# Mutating a nanobody against a Listeria booriae DUF1433 protein

The target, a DUF1433 domain-containing protein from Listeria booriae: MHNKNVEEEAYWDKQKERITLFLKYNYEGVDKITFEDTYKLPTGTVGIDGYVNDDKELDFSADIDSGMNFEAGGSTSAKLADMSKKEYRVKKKTVSDILKENNSINN

The starting nanobody (VHH): QVQLVESGGGLVQAEGSLRLSCLVSGDIDSDYSLGWYRQAPGKQREFVARIFVGDITDYADSVRGRFTISKDNSKKTLYLQMGSLQPEDTAVYYCRLLQRTIYWGQGTQVTVSS

The predicted pose of the binder on its target:
């Protein structure tokens, strides 16, 4: 077992889960997410590209600030942006806000 | 400390159904996910399904439409309803909690005979 490889895999597993939640919460009709390449920018920002619903025109880049977990950064294609839920067309809900609001809701 | 205990595995004929349960105990952060993974003999452990807060779900392509993940917060139990089972679904199924660290259950064997 590779200790560093396991820790890096856990890191990206968590970011992919956070990106999945973000996309499914903020957009209509997101069923399947396919993750592609990771990248690192000169600023120290890291991220991962992908697309949804087996449609490479519904693509995204998810940016993660150095030392942070994914929240809402990055970009989407115009086609994916058109799938934004009405209430989130101008401002997307961050992963932290999604978790806080849903964990704090009394039933 | 977190503990995960799976149950509900067994032998079932092809096209049959099973429901797996995972009892979760211990301290759980607000930033977590619960899911099912499986490992067939000679294969790597693979993702099956996960569930987020707000009952948002995500499935591996191979089980989409056949399996349903759910949870009962009052019973602290995660479920996997498996339908239309095929021999290739034969594996040890693991419950996983991902928060700051990864926690795994002991696994429960599912065997689908042709």
């Amino acid at each position: 077992m590779h200790n560093k490889n396991v820790e890096e895999e856990a890191y990206w597993d968590k970011q992919k889960e956070r990106i999945t939640l973000f996309l499914k919460y903020n957009y209509e009709g997101v069923d399947k997410i396919t993750f592609e390449d990771t990248y690192k920018l000169p600023t120290g920002t890291v991220g991962i590209d992908g697309y949804v619903n087996d449609d490479k025109e519904l693509d995204f880049s998810a940016d993660i600030d150095s030392g942070m977990n994914f929240e809402a950064g990055g970009s989407t294609s115009a086609k994916l942006a058109d799938m934004s839920k009405k209430e989130y067309r101008v401002k997307k809900k961050t992963v932290s806000d999604i978790l806080k609001e849903n964990n704090s809701i009394n039933n | 400390q977190v503990q995960l205990v799976e149950s509900g595995g067994g032998l079932v004929q092809a096209e049959g159904s099973l429901r797996l349960s995972c009892l979760v105990s211990g301290d759980i952060d607000s930033d977590y996910s619960l899911g099912w993974y499986r490992q067939a003999p000679g294969k790597q452990r693979e993702f099956v399904a996960r569930i987020f807060v707000g009952d948002i779900t995500d499935y591996a392509d191979s089980v989409r439409g056949r399996f349903t993940i759910s949870k009962d917060n009052s019973k602290k139990t995660l479920y996997l309803q498996m339908g239309s089972l095929q021999p290739e679904d034969t594996a040890v199924y693991y419950c996983r909690l991902l928060q700051r660290t990864i926690y795994w259950g002991q696994g429960t064997q599912v065997t689908v005979s042709s």

Residues are numbered sequentially along each chain, without an antibody numbering scheme. All structures and outcomes here are computed, and none comes from an assay.

The site centers on a helical stretch of the target from Asp13 to Tyr25, where charged residues lie beside hydrophobic Leu21. The binder's CDR1 reaches target Lys14, Glu17 and Arg18, and CDR3 meets Asp13, Lys14 and Glu17. CDR2 covers target Glu17 through Tyr25, along with Leu99 and Asn102, while the framework touches a loop bearing target Asp31 and Lys32.

Each candidate is compared with the template, the best design so far. Mutations always refer to the binder.

## Arg100Ser

Arg100, in CDR3, only grazes target Lys14. For this binder, Arg100Ser is predicted to be binding-neutral. Serine grazes the same lysine, and binder Leu98 loses its packing there. Position 100 seems peripheral, and the template stays.

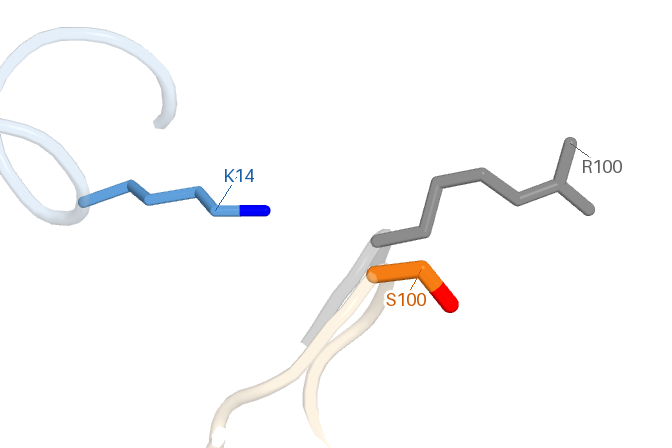
Arg100Ser beside target Lys14, with the old side chain in gray, the new one in orange and target residues in blue. Only one of the repeated predictions is pictured each time, with dashes for its possible hydrogen bonds; only those that persist from model to model count as bonds in the text.

## Ser30Arg/Val53Leu

Ser30 in CDR1 brushes target Leu99, and Val53 in CDR2 packs against Leu99 and Asn102. The pair leaves predicted binding about where it was, so the template stays. Arg30 finds no steady partner, while Leu53 meets target Arg18, Leu21 and Leu99 in a shifted pose. CDR3 gains packing as binder Asp31, Arg50 and Phe52 lose some, so the changes may cancel.

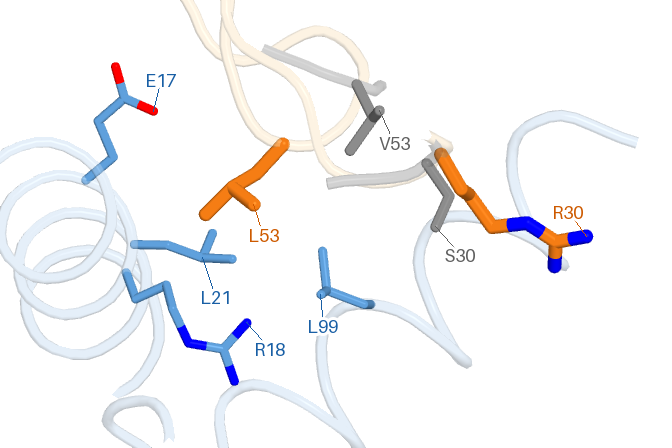
Val53Leu and Ser30Arg with target Glu17, Arg18, Leu21 and Leu99, the old binder laid onto the new pose.

## Phe52Ser

Phe52, in CDR2, lies against target Glu17, Thr20 and Leu21. The computed verdict is probably a large loss in affinity, and the mutation is dropped. The candidate cannot be placed on the target with confidence. A small polar serine presumably cannot replace the broad nonpolar surface that the ring lays on the helix.

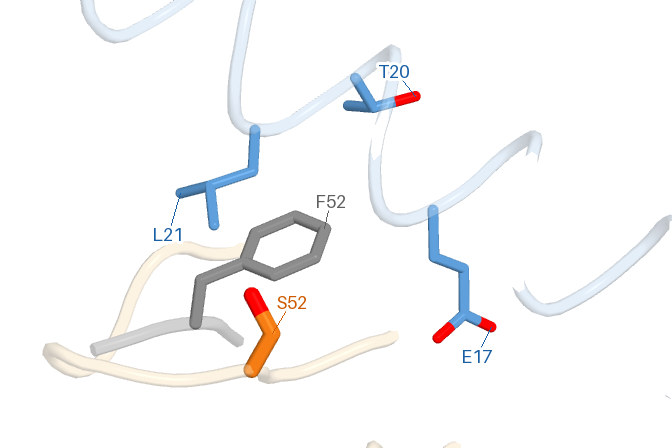
Phe52Ser with target Glu17, Thr20 and Leu21.

## Ser30Asp/Tyr32Ser/Gly54Ala

Ser30 brushes target Leu99, Tyr32 in CDR1 has no steady contact, and Gly54 in CDR2 just reaches target Asn102. For this binder, the combination helps predicted binding, and it becomes the template.

Ala54 packs on Asn102, Ser32 grazes target Lys14, and Asp30 has no steady partner. Binder Val53 adds packing on target Leu21, and binder Asp31 gains a backbone hydrogen bond to Lys14, although binder Asp61 nears the like-charged target Asp54. The added methyl may seat CDR2 more snugly, but no single mutation can take the credit.

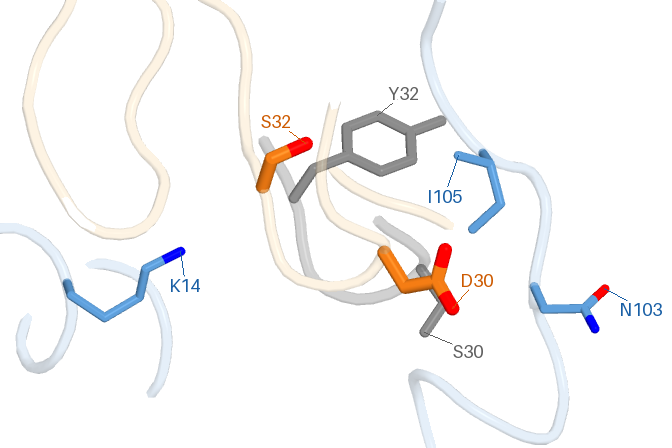
Ser30Asp and Tyr32Ser with target Lys14, Asn103 and Ile105.

## Ala54Ser

Ala54 packs against target Asn102. Adding a hydroxyl greatly impairs predicted binding, and alanine stays. Ser54 still meets Asn102 and binder Asp30 gains target Asn103, but Val53 loses target Leu21. A polar group may be unwelcome beside this hydrophobic patch, though such modest contact changes hardly explain the size of the loss.

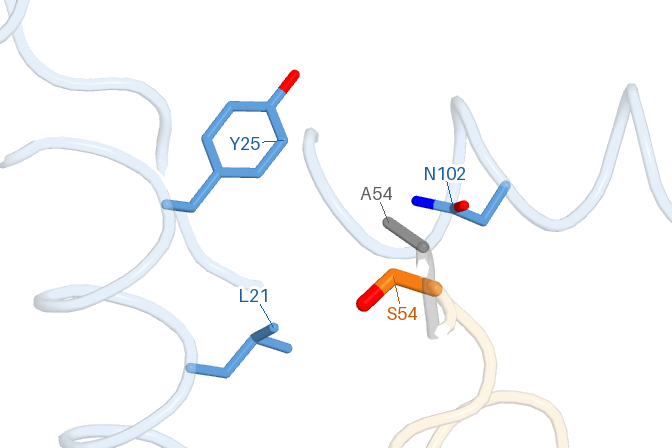
Ala54Ser with target Leu21, Tyr25 and Asn102.

## Leu98Arg

Leu98, in CDR3, packs against target Ala10, Asp13, Lys14 and Glu17. The prediction for Leu98Arg is a probable gain in affinity, and the candidate becomes the template.

Arg98 still packs on Lys14 and Glu17, and it adds a salt bridge to Glu17. Arginine offers a long stem for packing and a charged tip for pairing. That seems to outweigh the nearby positive charge of Lys14, the loss of binder Asp31's backbone hydrogen bond, and the loss of Ile102's contact with target Ala10.

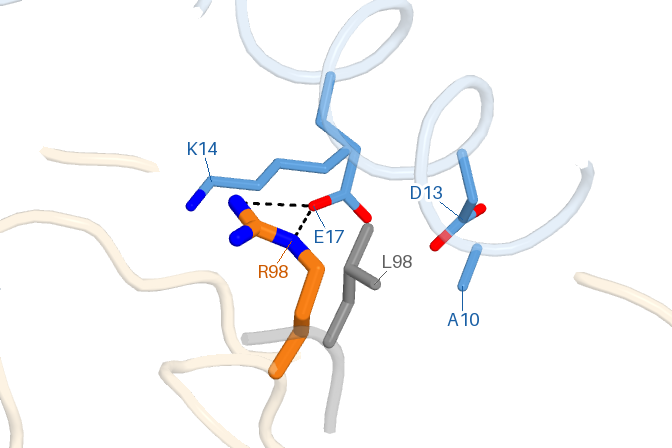
Leu98Arg with target Ala10, Asp13, Lys14 and Glu17.

## Asp31His/Phe52Leu/Asp58Glu

Binder Asp31 forms salt bridges with target Lys14 and Arg18 and packs on Leu99. Phe52 covers target Glu17, Thr20 and Leu21, while Asp58 in CDR2 touches Thr20 and pairs with Lys24. For this binder, the set severely hinders predicted binding and is discarded. No reliable pose emerges. Losing the charge at 31 or the ring at 52 could be responsible, and the longer acid at 58 cannot be judged separately.

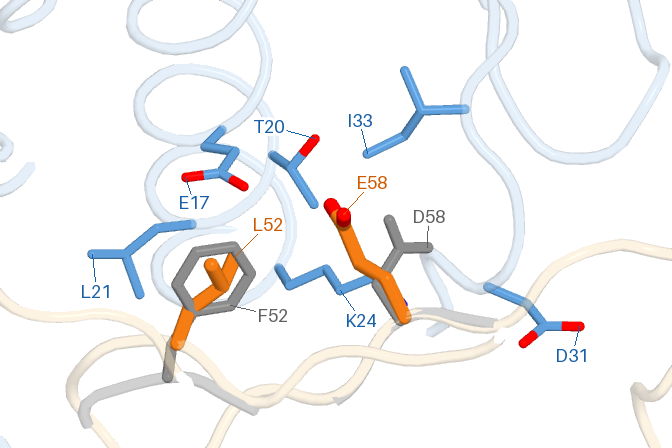
Phe52Leu and Asp58Glu near target Glu17, Thr20, Leu21 and Lys24, the variant laid onto the earlier design's pose.

## Ser32Lys/Ser33Gly/Arg96Asp

Ser32 has no steady contact, Ser33 hydrogen-bonds to target Glu17, and Arg96 in CDR3 forms salt bridges with target Asp13 and Glu17. These mutations sharply impair modelled binding, and the template stays. The candidate has no dependable pose. A plausible cause is that Asp96 would face acidic residues with a like charge, while glycine removes another partner of Glu17.

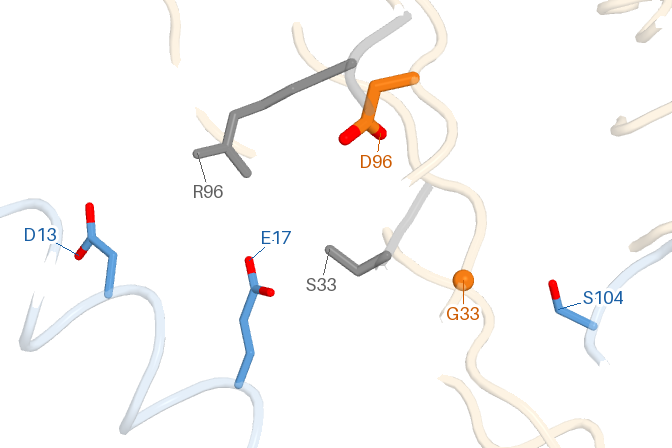
Arg96Asp and Ser33Gly with target Asp13, Glu17 and Ser104.

## Ile28Met/Ile56Tyr/Arg98Lys

Ile28 in CDR1 has no steady contact, Ile56 in CDR2 packs on target Leu21, Lys24 and Tyr25, and Arg98 lies along target Lys14 and pairs with Glu17. The computed result is probably a large loss in affinity, so none is kept.

The binder adopts a different pose. Tyr56 meets target Pro42, Lys98 reaches target Tyr39, Ser61, Asp63 and Ser75, and Met28 stays free. Tyrosine may be too bulky for the original site, or lysine a poor substitute for arginine there.

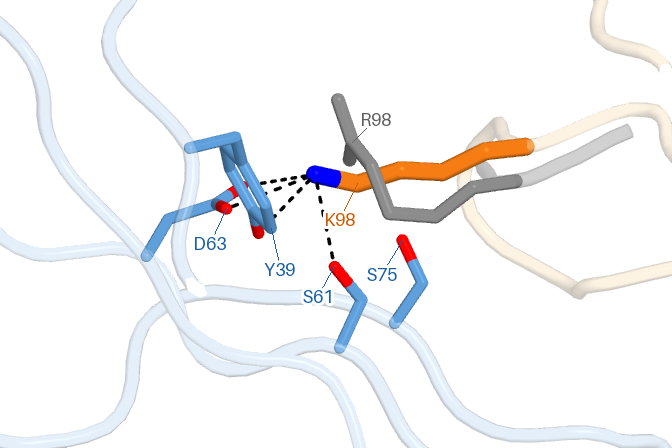
Arg98Lys with target Tyr39, Ser61, Asp63 and Ser75, the old binder laid onto the new pose.

## Ile28Val/Asp30Lys

Ile28 has no steady partner, and Asp30 lightly touches target Leu99 and Asn103. For this binder, the pair is predicted to be binding-neutral, and the template stays. Val28 packs on target Ile105 and Asn106, with a backbone hydrogen bond to the latter. Lys30 hydrogen-bonds to the backbone of target Asn102, and framework Asn73 reaches target Ser104 and Ile105. The contacts do not reveal why these additions bring no gain.

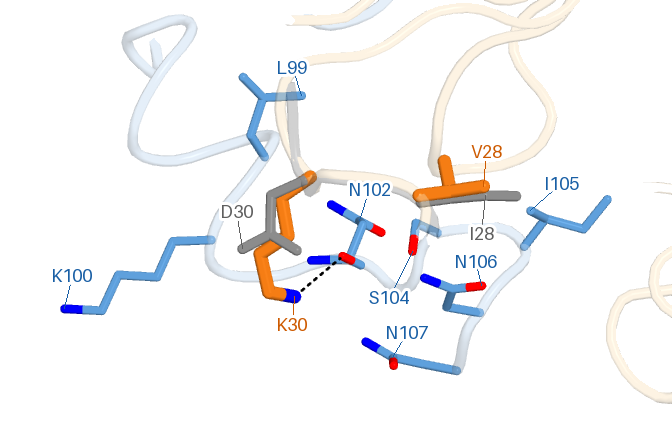
Asp30Lys and Ile28Val with target Leu99, Asn102, Ser104, Ile105 and Asn106.

## Asp29Ser/Ser32Trp

Neither Asp29 nor Ser32, both in CDR1, has a steady target contact. Together the mutations improve predicted binding, and the candidate becomes the template.

Ser29 makes a backbone hydrogen bond to target Asn106, Trp32 packs on target Ile105, and binder Ala54 gains target Tyr25. The large indole ring suits an isoleucine partner and may help hold the target's C-terminal loop, although its effect is not separated from that of Ser29.

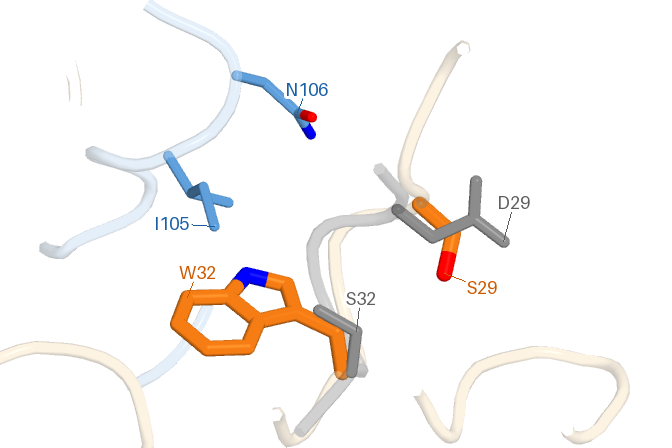
Ser32Trp and Asp29Ser with target Ile105 and Asn106.

## Leu34Met/Val53Ala/Arg96Tyr

Leu34 grazes target Ile105, Val53 packs among target Leu21, Ile98, Leu99 and Asn102, and Arg96 pairs with target Asp13 and Glu17. The prediction is probably a steep loss in affinity, and the template stays.

In a shifted pose, Met34 packs on Ile105, Ala53 has only a backbone hydrogen bond to target Asn103, and Tyr96 packs on and hydrogen-bonds to Glu17. Binder Arg45 takes up Asp13, but binder Asp31 loses target Arg18. The lost hydrophobic packing and disrupted charge pairs probably both matter.

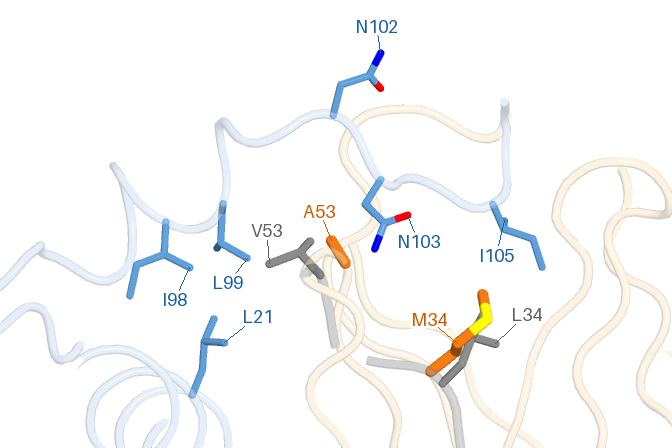
Val53Ala and Leu34Met with target Leu21, Ile98, Leu99, Asn102, Asn103 and Ile105.

## Asp30Asn/Arg50Pro/Ala54Ser

Asp30 brushes target Leu99, Asn103 and Asn106. Arg50 in CDR2 packs and pairs with target Glu17, and Ala54 rests on target Tyr25 and Asn102. For this binder, the combination strongly hinders predicted binding and is set aside. Its position on the target is uncertain. Proline removes the positive charge and may distort the strand, and Ala54Ser is already costly alone on an earlier template.

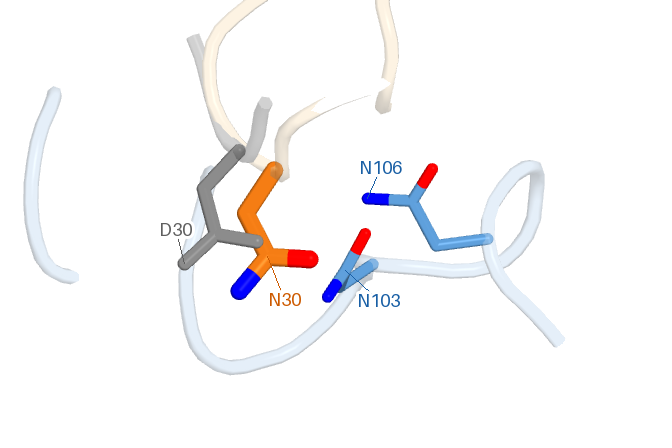
Asp30Asn with target Asn103 and Asn106, the variant laid onto the earlier design's pose.

## Ile56Val

Ile56 packs on target Leu21, Lys24 and Tyr25. Shortening it does not move predicted binding appreciably, so isoleucine stays. Val56 keeps Leu21 and Lys24 but loses Tyr25, which suggests that this last contact is dispensable for a branched hydrophobic residue here.

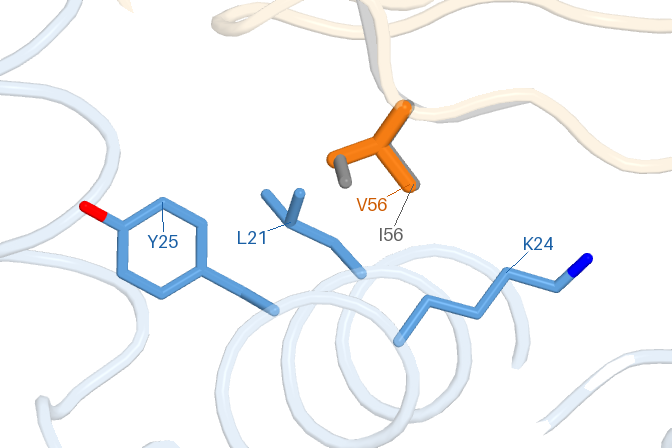
Ile56Val with target Leu21, Lys24 and Tyr25.

## Asp30Thr/Arg50Phe/Arg98Thr

Asp30 makes only glancing contacts, while Arg50 and Arg98 both form salt bridges with target Glu17. The computed verdict is probably a large loss in affinity, and the template stays. Thr30 grazes target Asn106, Phe50 packs on Glu17, and Thr98 packs on target Lys14 and Glu17, hydrogen-bonding to the latter. Neutral contacts apparently cannot replace the charge pairs around this glutamate.

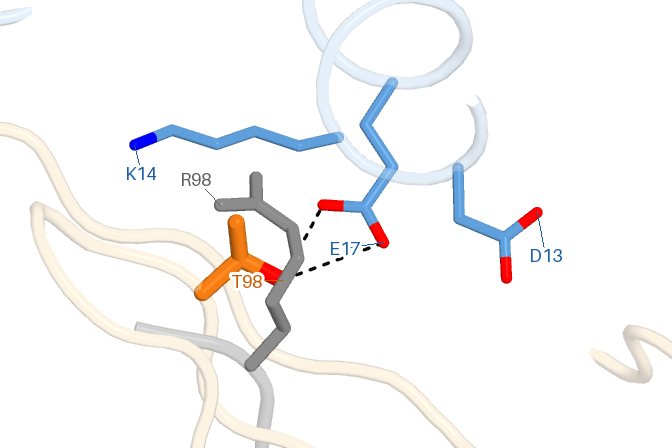
Arg98Thr with target Asp13, Lys14 and Glu17.

## Ser29Asn/Arg96Phe

Ser29 makes a backbone hydrogen bond to target Asn106, and Arg96 pairs with target Asp13 and Glu17. For this binder, the pair greatly hinders predicted binding and is discarded. Asn29 only grazes Asn106, and Phe96 scarcely reaches Glu17. Binder Val53 and Ile56 lose target Leu21, and Ala54 loses Tyr25, so removing the polar anchors may loosen CDR2 as well.

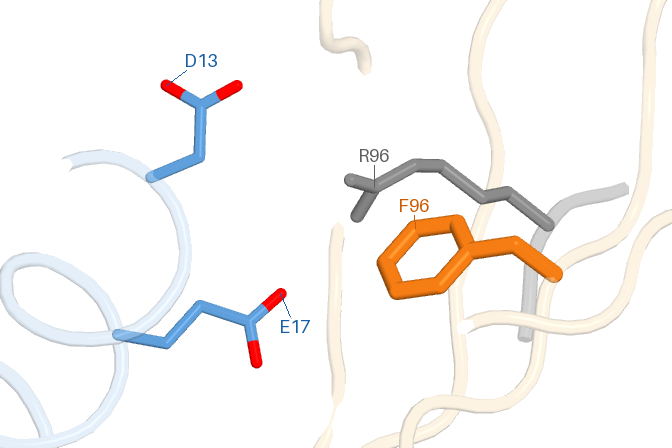
Arg96Phe with target Asp13 and Glu17.

## The resulting design

The best design is the template reached with Asp29Ser/Ser32Trp: QVQLVESGGGLVQAEGSLRLSCLVSGDISDDWSLGWYRQAPGKQREFVARIFVADITDYADSVRGRFTISKDNSKKTLYLQMGSLQPEDTAVYYCRLRQRTIYWGQGTQVTVSS

Relative to the start, it carries Asp29Ser/Ser30Asp/Tyr32Trp/Gly54Ala/Leu98Arg. Its predicted binding is far better, and its interface is modelled with confidence.

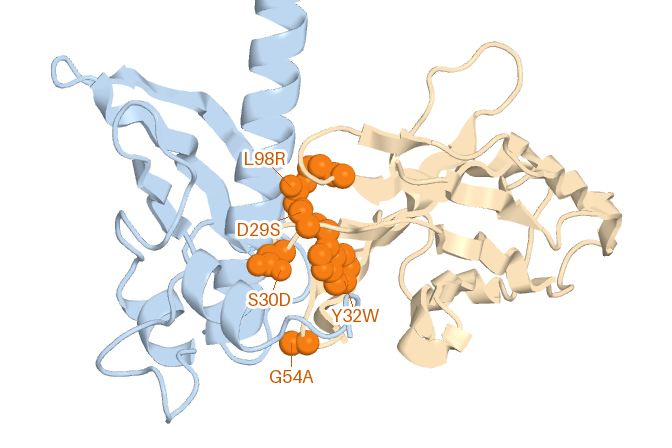
The whole final complex, with the target in pale blue, the binder in pale orange and side chains that differ from the start as orange spheres.

## What the target wants

The predictions favor positive charge facing target Asp13 and Glu17, supplied by binder Arg50, Arg96 and Arg98, with Ser33 adding a hydrogen bond. Only Arg98 is tested alone, but every candidate that replaces one of these arginines fares far worse. Binder Asp31 and Asp58 answer the basic target residues Lys14, Arg18 and Lys24.

Around target Leu21, the predictions favor nonpolar CDR2 side chains: phenylalanine at 52, valine or possibly leucine at 53, alanine at 54, and isoleucine or valine at 56. Binder Ser29 and Trp32 together extend the interface to target Ile105 and Asn106, while binder positions 30 and 100 appear tolerant.

The clearest choices to avoid are serine at 52 or 54. The predictions also argue against removing the charges that face the target's helix, even when the replacement still touches it.